Biochemist: The target is a putative enzyme involved in the biosynthesis of extracellular polysaccharides, from Spirochaetaceae; the binder is a nanobody, numbered sequentially along its chain.

Target: MIVHIVMWRLKPDLDDKQDALKHIIGALESLPGTVPQIRSFEVGAPNLSTSPAGFDVALYSRFDSLEDLDAYRVHPAHQKVAELIQSLVSERAVVDYQA

Starting nanobody: QVQLVESGGGLVQAGGSLRLSCAVSGRISDVNPMGWFRQAPGKEREFVATINAFLGIELYADSVKGRFTISRDTAKNMVFLQMNSLKIEDTALYYCAVSDRYSLRGAGLTERYDYWGQGTQVTVSS

The predicted pose of the binder on its target:
């Protein structure tokens, strides 16, 4: 089981950060059911006042194998989502681990 | 607040064509699935087609594949259903719907859609 965790920070100079956030979340959430290799997929944004916010969007995802993670990364739907996210974010952090 | 208004229904002979339109008011994006459902008298509402315009993915019920085409104009906030080679069994009230769930899993289920229009009648005669 492969766990793939990603966090993103929005560009500081976006015209409408709330619209950008909604678009990123919607695009990410469209991937389950379209990309068959996704075992589990959870998208979140800060909605609590527990800590100073560092990132604007978090993804927690699971794959059966490294082959499935690679198939996900090259899937046309994922590439379209990645392109959108790249246009809207200034920072990306990733942790991959085997569980 | 999202509101949906269908148009383009009517009476048509079997083998004919119709184009349905759905005007959407309110804030939705190209990642929101939008679809068409239909209900014949005495039957449950059934799936016809859905589209995710951001991904460019269209899903169709088997009964309409090859005859119906769903499309979306995101700039005008509209969705369309082109219906060709119409059959008597296509007679129904046709509804436009929008989902706040972005996954296409279960996109053929009526409970996955959050906003519905009032419907437009399509009647196919022999």
């Amino acid at each position: 089981m492969i766990v793939h965790i990603v966090m993103w920070r929005l560009k500081p100079d976006l015209d409408d950060k709330q619209d950008a956030l909604k678009h990123i979340i919607g695009a990410l959430e469209s991937l389950p059911g379209t990309v068959p290799q996704i075992r589990s997929f959870e998208v979140g944004a800060p909605n609590l006042s527990t800590s100073p916010a560092g990132f604007d969007v978090a993804l927690y995802s699971r794959f059966d194998s490294l082959e499935d993670l690679d198939a996900y990364r090259v899937h046309p739907a994922h590439q379209k989502v990645a392109e959108l996210i790249q246009s809207l974010v200034s920072e990306r952090a990733v942790v991959d681990y085997q569980a | 607040q999202v509101q949906l208004v269908e148009s383009g229904g009517g009476l048509v002979q079997a083998g004919g064509s119709l184009r349905l339109s759905c005007a959407v008011s309110g804030r939705i994006s190209d990642v929101n699935p939008m679809g068409w459902f239909r209900q014949a008298p005495g039957k449950e509402r059934e799936f016809v087609a859905t589209i995710n315009a951001f991904l460019g993915i269209e899903l169709y019920a088997d009964s309409v594949k090859g005859r119906f085409t769903i499309s979306r104009d995101t700039a005008k906030n509209m969705v369309f259903l082109q219906m060709n080679s119409l059959k008597i069994e296509d007679t129904a009230l046709y509804y436009c719907a929008v989902s706040d769930r972005y996954s296409l899993r279960g996109a053929g289920l009526t409970e996955r859609y959050d906003y519905w229009g009032q419907g437009t009648q399509v009647t196919v005669s022999s």

All structures and outcomes here are computed by a structure prediction model, not measured, and real binding may differ. If R27Y/D30T were made in CDR1, would you call the result a stronger or weaker binder?

Structural biologist: Weaker, and by a large predicted margin, so the starting design stays. There, the binder's Arg27 forms a salt bridge with Asp16 and Asp19 of the target, and its Asp30 hydrogen-bonds to target His23. The model finds no reliable placement for the variant. Tyrosine has no positive charge to offer two aspartates, which probably hurts, but the mutations came together and can't be ranked.

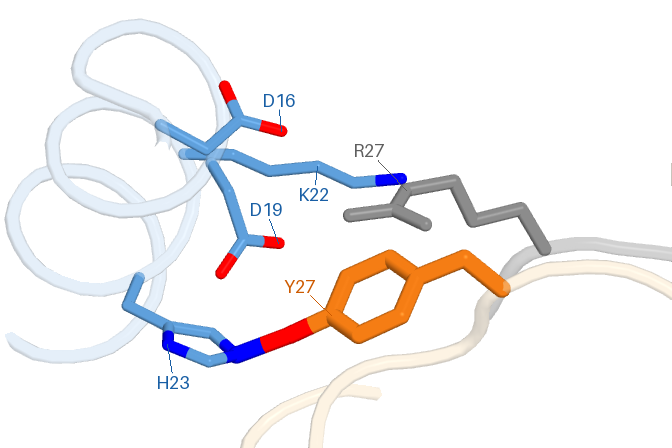
Close-up of R27Y near target residues Asp16, Asp19, Lys22 and His23, with the old side chain in gray, the new one in orange and the target's residues in blue. Throughout, dashed lines are the polar contacts of just the one model drawn; a bond that most other predictions lack is treated as absent in the text.

Biochemist: Report the expected binding outcome of V31G/L55Y, in CDR1 and CDR2, relative to the best design so far.

Structural biologist: Likely impaired, and severely; the starting design is kept. In it, Val31 packs against the target's His23, Gly26 and Ala27, while Leu55 sits against Ser30, Thr34 and Ala77. Glycine has no side chain to fill Val31's place, and tyrosine is bulkier than leucine, so either could plausibly do damage. The variant's own contacts can't be read with confidence.

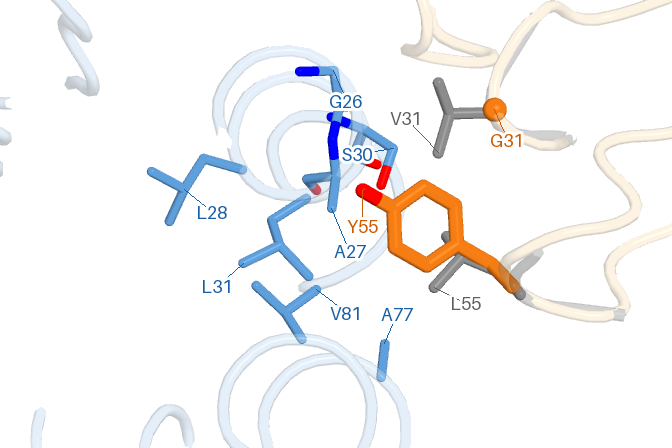
Close-up of V31G and L55Y, laid onto the earlier design's pose, with target residues Gly26, Ala27, Leu28, Ser30, Leu31, Ala77 and Val81.

Biochemist: Is N52D/R105L, in CDR2 and CDR3, likely to be harmful to binding?

Structural biologist: Yes, likely harmful, though the predicted loss is less drastic. Nothing is carried forward. Before the change, Asn52 makes only light contact with target Ser30, and Arg105 packs on Pro32. The new side chains have no dependable modelled position, and these modest contacts alone don't explain the result.

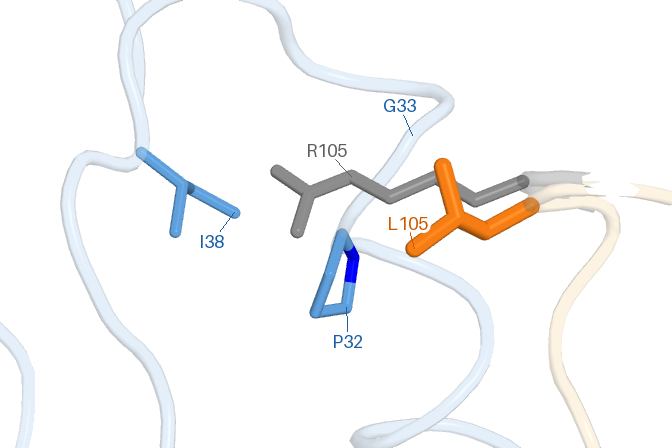
Close-up of R105L, laid onto the earlier design's pose, with target residues Pro32, Gly33 and Ile38.

Biochemist: State whether Y102L/S103T, both in CDR3, is favourable or unfavourable for binding.

Structural biologist: Unfavourable, with a large predicted drop, so the starting design remains the reference. Its Tyr102 packs on the target's Gly26 and Glu29. Ser103 pairs backbone to backbone with Glu29, and its side chain hydrogen-bonds to the backbone of Pro32. Leucine lacks tyrosine's aromatic ring and hydroxyl, a possible part of the loss. Threonine keeps a hydroxyl but adds bulk. Without a trustworthy pose, the two effects can't be separated.

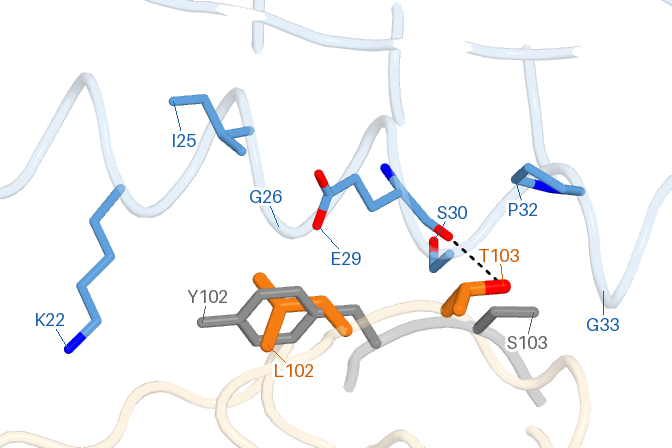
Close-up of Y102L and S103T with target residues Lys22, Ile25, Gly26, Glu29, Ser30, Pro32 and Gly33.

Biochemist: Gain, loss or no change from R27K/N52Q?

Structural biologist: A predicted gain, and this variant becomes the best design so far. Lys27 keeps the salt bridge to the target's Asp16 and Asp19, as expected when one positive charge replaces another. Gln52 touches Gly26 as well as Ser30, but only lightly. Elsewhere, Ile57 loses its packing on Thr34 and Ser103 its backbone hydrogen bond with Glu29, so the contacts don't account for the improvement.

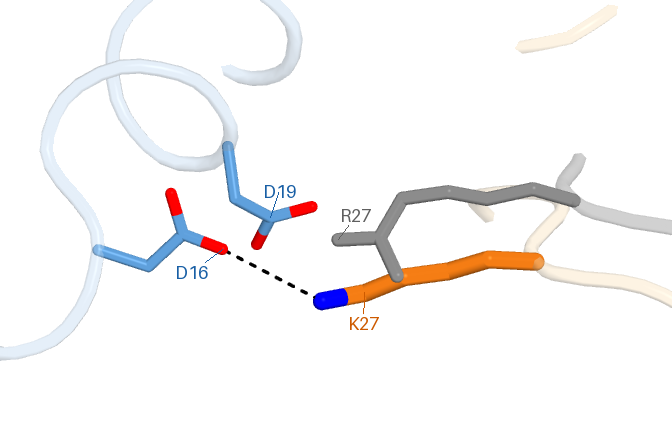
Close-up of R27K with target residues Asp16 and Asp19.

Biochemist: With those two mutations in place, if L55F were made, would you call the result a stronger or weaker binder?

Structural biologist: Weaker, by a wide predicted margin, and the mutation is not kept. Leu55 now packs on the target's Ser30, Ala77 and Lys80. Phenylalanine is also nonpolar, so greasiness alone is evidently not enough; its larger ring may not fit here. That remains an inference, because the model gives no secure pose for Phe55. This is a single mutation, so the predicted loss belongs to it.

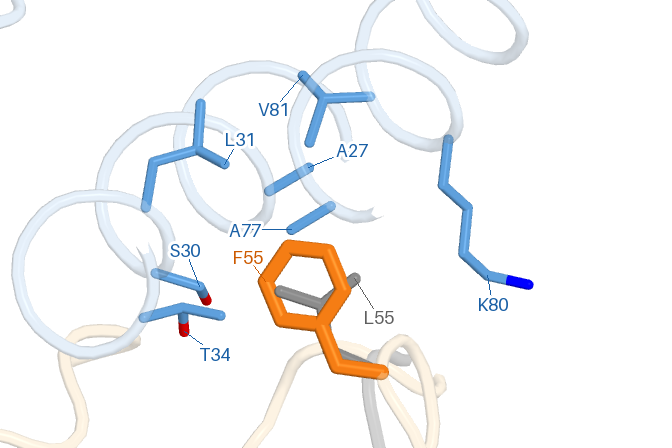
Close-up of L55F with target residues Ala27, Ser30, Leu31, Thr34, Ala77, Lys80 and Val81.

Biochemist: Report the expected binding outcome of S103D relative to the best design so far.

Structural biologist: Likely improved, so Asp103 is carried forward. Ser103 had only a slight contact with target Glu29; Asp103 lightly meets both Glu29 and Gly33. Nearby, Arg105 gains packing on Gly33, while Leu55 gives up its contact with Ser30. An acidic residue beside a glutamate isn't an obvious charge match, and these small shifts explain the gain only partly at best.

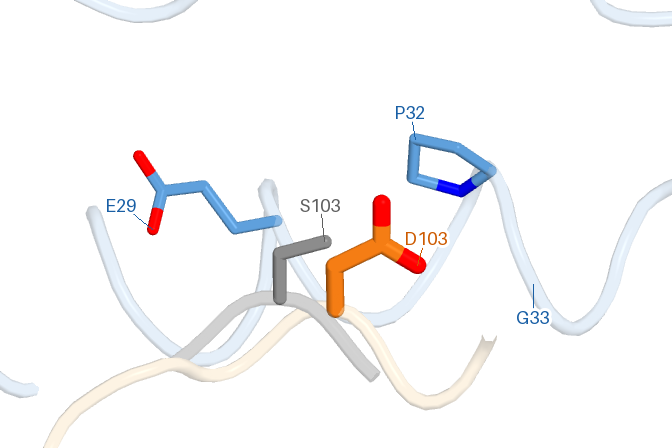
Close-up of S103D with target residues Glu29, Pro32 and Gly33.

Biochemist: Is V31F/I57V likely to be harmful to binding?

Structural biologist: No, likely beneficial, and the pair joins the best design so far. Phe31 covers the same target residues as Val31: His23, Gly26 and Ala27. Its larger nonpolar surface may help. Val57 touches Thr34 more lightly than Ile57 did. Asp103 gains a backbone-to-backbone hydrogen bond with Glu29 and packing on Pro32, and Leu55 regains Ser30. In exchange, Asp30 loses its hydrogen bond to His23 and Leu55 its contact with Lys80. The pair alone doesn't show which mutation matters.

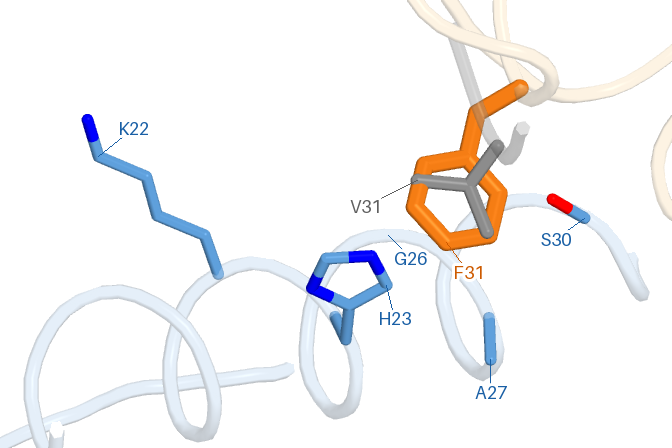
Close-up of V31F with target residues Lys22, His23, Gly26, Ala27 and Ser30.

Biochemist: Then take position 31 by itself. State whether F31V is favourable or unfavourable for binding.

Structural biologist: Unfavourable; the model predicts a clear loss, and Phe31 stays. Valine still packs on His23, Gly26 and Ala27, but it is smaller, which probably weakens that packing. Asp103 also loses its backbone bond with Glu29 and its contact with Pro32. The variant recovers a salt bridge from Lys27 to Asp16, the Asp30 hydrogen bond to His23 and Leu55's packing on Lys80, yet these don't make up the difference. With Val57 unchanged, this isolates a predicted benefit of phenylalanine.

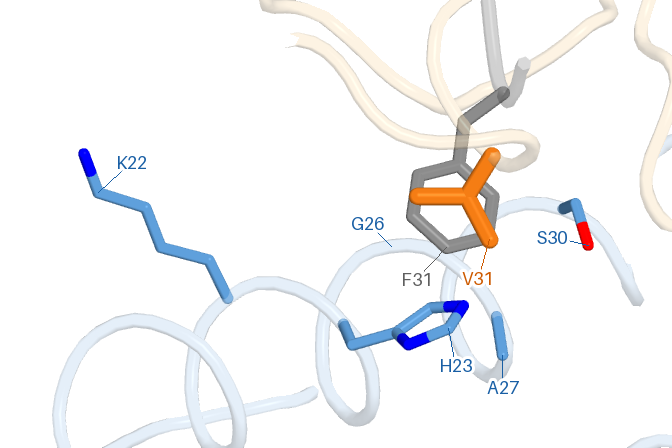
Close-up of F31V with target residues Lys22, His23, Gly26, Ala27 and Ser30.

Biochemist: Gain, loss or no change from F31L/V57I?

Structural biologist: Loss, and a large one by prediction; both mutations are dropped. Leu31 reaches the same three target residues, and Ile57 packs more fully on Thr34. However, Leu55 loses Thr34, Tyr102 loses Glu29, and Asp103 loses its backbone bond with Glu29. Leucine lacks the aromatic ring of Phe31, a plausible contributor, though the shared change at 57 prevents a firm assignment.

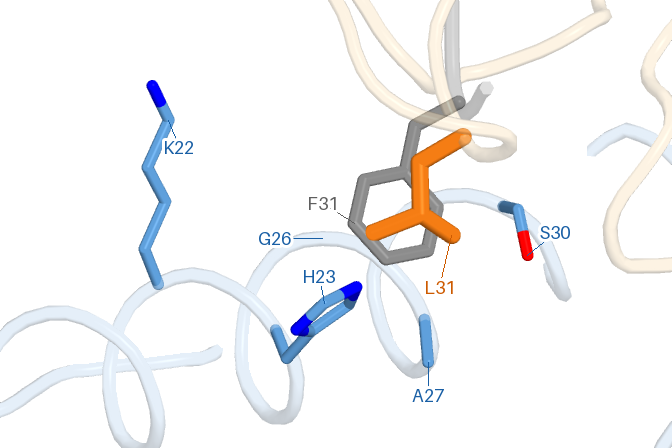
Close-up of F31L with target residues Lys22, His23, Gly26, Ala27 and Ser30.

Biochemist: If V57K were made, would you call the result a stronger or weaker binder?

Structural biologist: Weaker, as a plain predicted loss, so Val57 remains. Both side chains make only a light contact with the target's Thr34. Lysine brings length and positive charge but no new partner in the model, so the charge probably goes unrewarded.

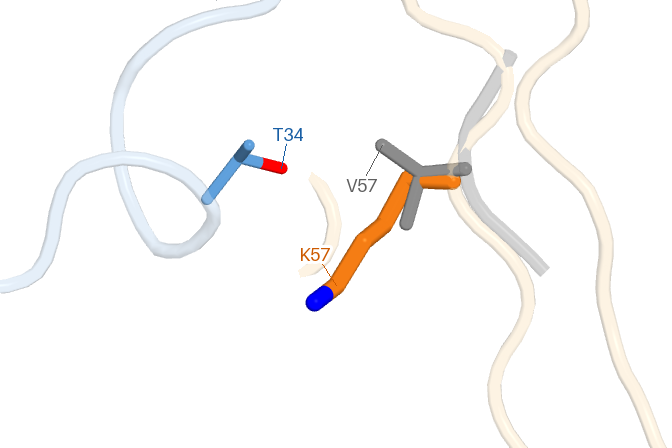
Close-up of V57K with target residue Thr34.

Biochemist: Report the expected binding outcome of R105V relative to the best design so far.

Structural biologist: Likely comparable; Arg105 is retained. Arginine packs on the target's Pro32 and Gly33, while valine keeps only Pro32. The neighbouring Leu104 gains a backbone-to-backbone hydrogen bond with Pro32, which may offset the lost contact. A positive charge at 105 therefore doesn't appear essential.

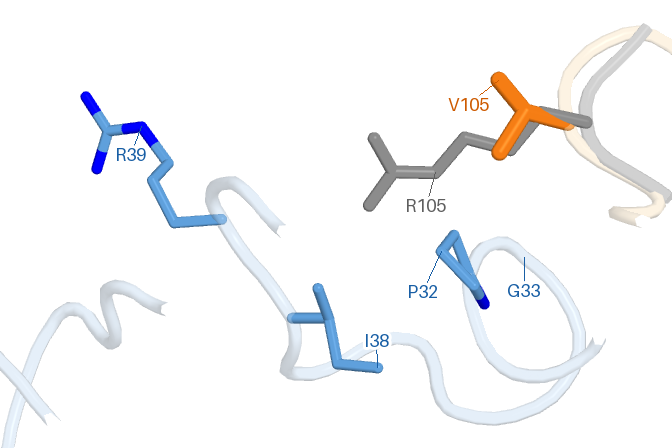
Close-up of R105V with target residues Pro32, Gly33, Ile38 and Arg39.

Biochemist: Is F54Y/L55Q, in CDR2, likely to be harmful to binding?

Structural biologist: Yes, likely very harmful, and neither mutation is kept. Phe54 packs on the target's Ala27, Lys80, Val81 and Leu84, with a hydrogen bond from its backbone to Lys80. Tyr54 keeps that bond but loses Val81 and Leu84. Gln55 gains a hydrogen bond to Ser30 and still packs on Thr34 and Ala77. Polar groups probably suit this largely nonpolar patch poorly, although the two mutations' shares are unknown.

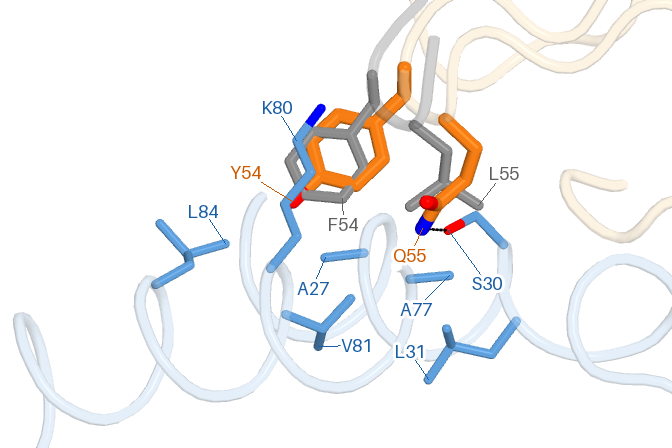
Close-up of F54Y and L55Q with target residues Ala27, Ser30, Leu31, Ala77, Lys80, Val81 and Leu84.

Biochemist: State whether Q52Y/L55Y is favourable or unfavourable for binding.

Structural biologist: Unfavourable, with another large predicted drop; the best design so far is unchanged. In it, Gln52 hydrogen-bonds to the target's Ser30, and Leu55 packs on Ser30, Thr34 and Ala77. Two bulky tyrosines may crowd this area, but the model can't place them reliably, and their effects are entangled.

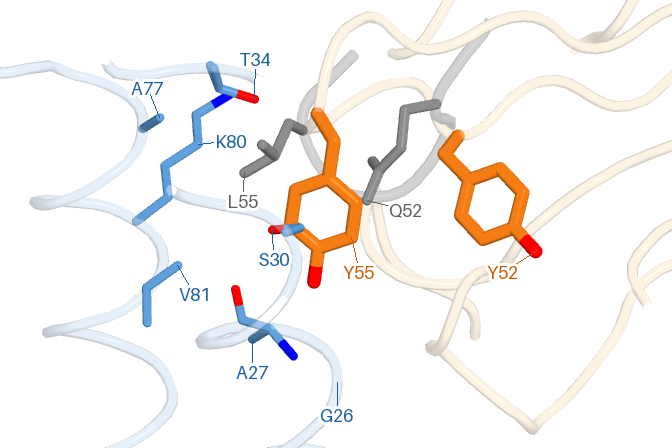
Close-up of Q52Y and L55Y with target residues Gly26, Ala27, Ser30, Thr34, Ala77, Lys80 and Val81.

Biochemist: Gain, loss or no change from F54L/D103S?

Structural biologist: Loss, again large in the prediction, so Phe54 and Asp103 stay. Phe54 has the four-residue packing already described, and Asp103 pairs with Glu29 through the backbone and packs on Pro32. Leucine offers less nonpolar surface than phenylalanine, and serine removes the acidic group that came with an earlier predicted gain. Either could contribute, but no dependable pose shows how.

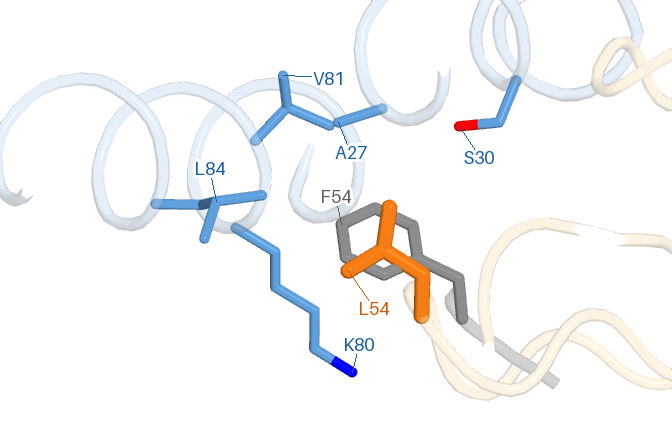
Close-up of F54L with target residues Ala27, Ser30, Lys80, Val81 and Leu84.

Biochemist: If F54W/R105K were made, would you call the result a stronger or weaker binder?

Structural biologist: Weaker, by a plain predicted margin, and the pair is not adopted. Trp54 still packs on Ala27, Lys80, Val81 and Leu84, but the backbone hydrogen bond to Lys80 disappears. Lys105 keeps Arg105's contacts with Pro32 and Gly33. The larger tryptophan may disturb the local fit, though the pairing leaves that unproven.

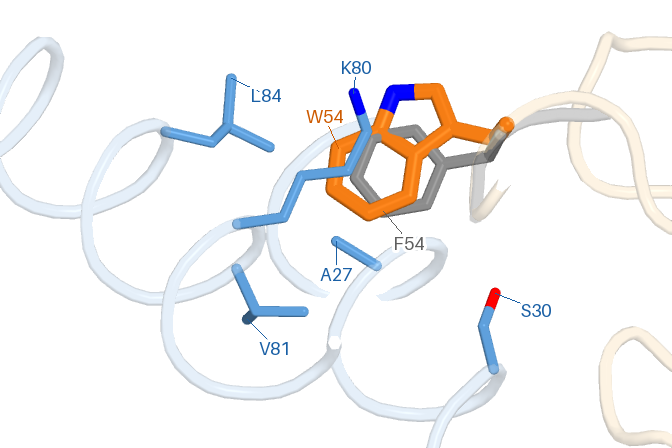
Close-up of F54W with target residues Ala27, Ser30, Lys80, Val81 and Leu84.

Biochemist: Which design finishes best?

Structural biologist: The one carrying R27K, V31F, N52Q, I57V and S103D, predicted to be far better than the starting nanobody.

Final nanobody: QVQLVESGGGLVQAGGSLRLSCAVSGKISDFNPMGWFRQAPGKEREFVATIQAFLGVELYADSVKGRFTISRDTAKNMVFLQMNSLKIEDTALYYCAVSDRYDLRGAGLTERYDYWGQGTQVTVSS

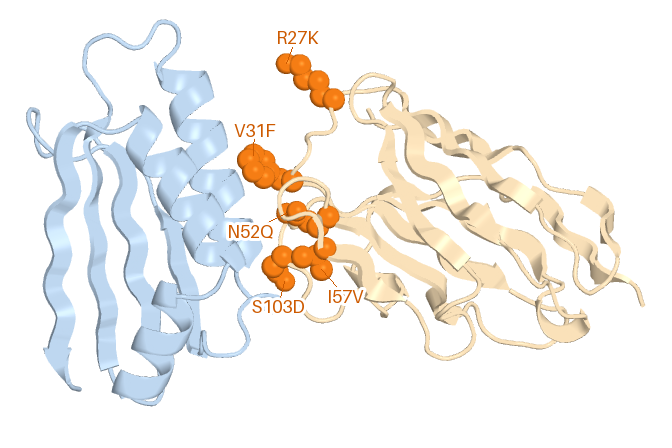
The whole final complex, with the target in pale blue, the binder in pale orange and the side chains that differ from the start as orange spheres.

Biochemist: So what does this target want from a binder?

Structural biologist: The predictions favor a nonpolar core with close attention to size. At 31, phenylalanine suits the His23, Gly26 and Ala27 surface; valine alone is worse, and glycine and leucine fail in combinations. At 55, keep leucine: phenylalanine alone is strongly unfavourable, and variants with tyrosine or glutamine there also do badly. At 54, phenylalanine serves the Ala27, Lys80, Val81 and Leu84 patch best so far, though its replacements were never tested alone.

Around that core, Asp103 is favoured near Glu29 and Pro32, and Gln52 can hydrogen-bond to Ser30, although its separate benefit is unproven. Keep Tyr102 against Gly26 and Glu29, with the caution that its only replacement came with another mutation. Avoid lysine at 57, where small, nonpolar valine is preferred. Position 105 is more tolerant, accepting arginine or valine. At 27, a positive charge can face Asp16 and Asp19, but the final model shows no salt bridge there, so its importance remains uncertain.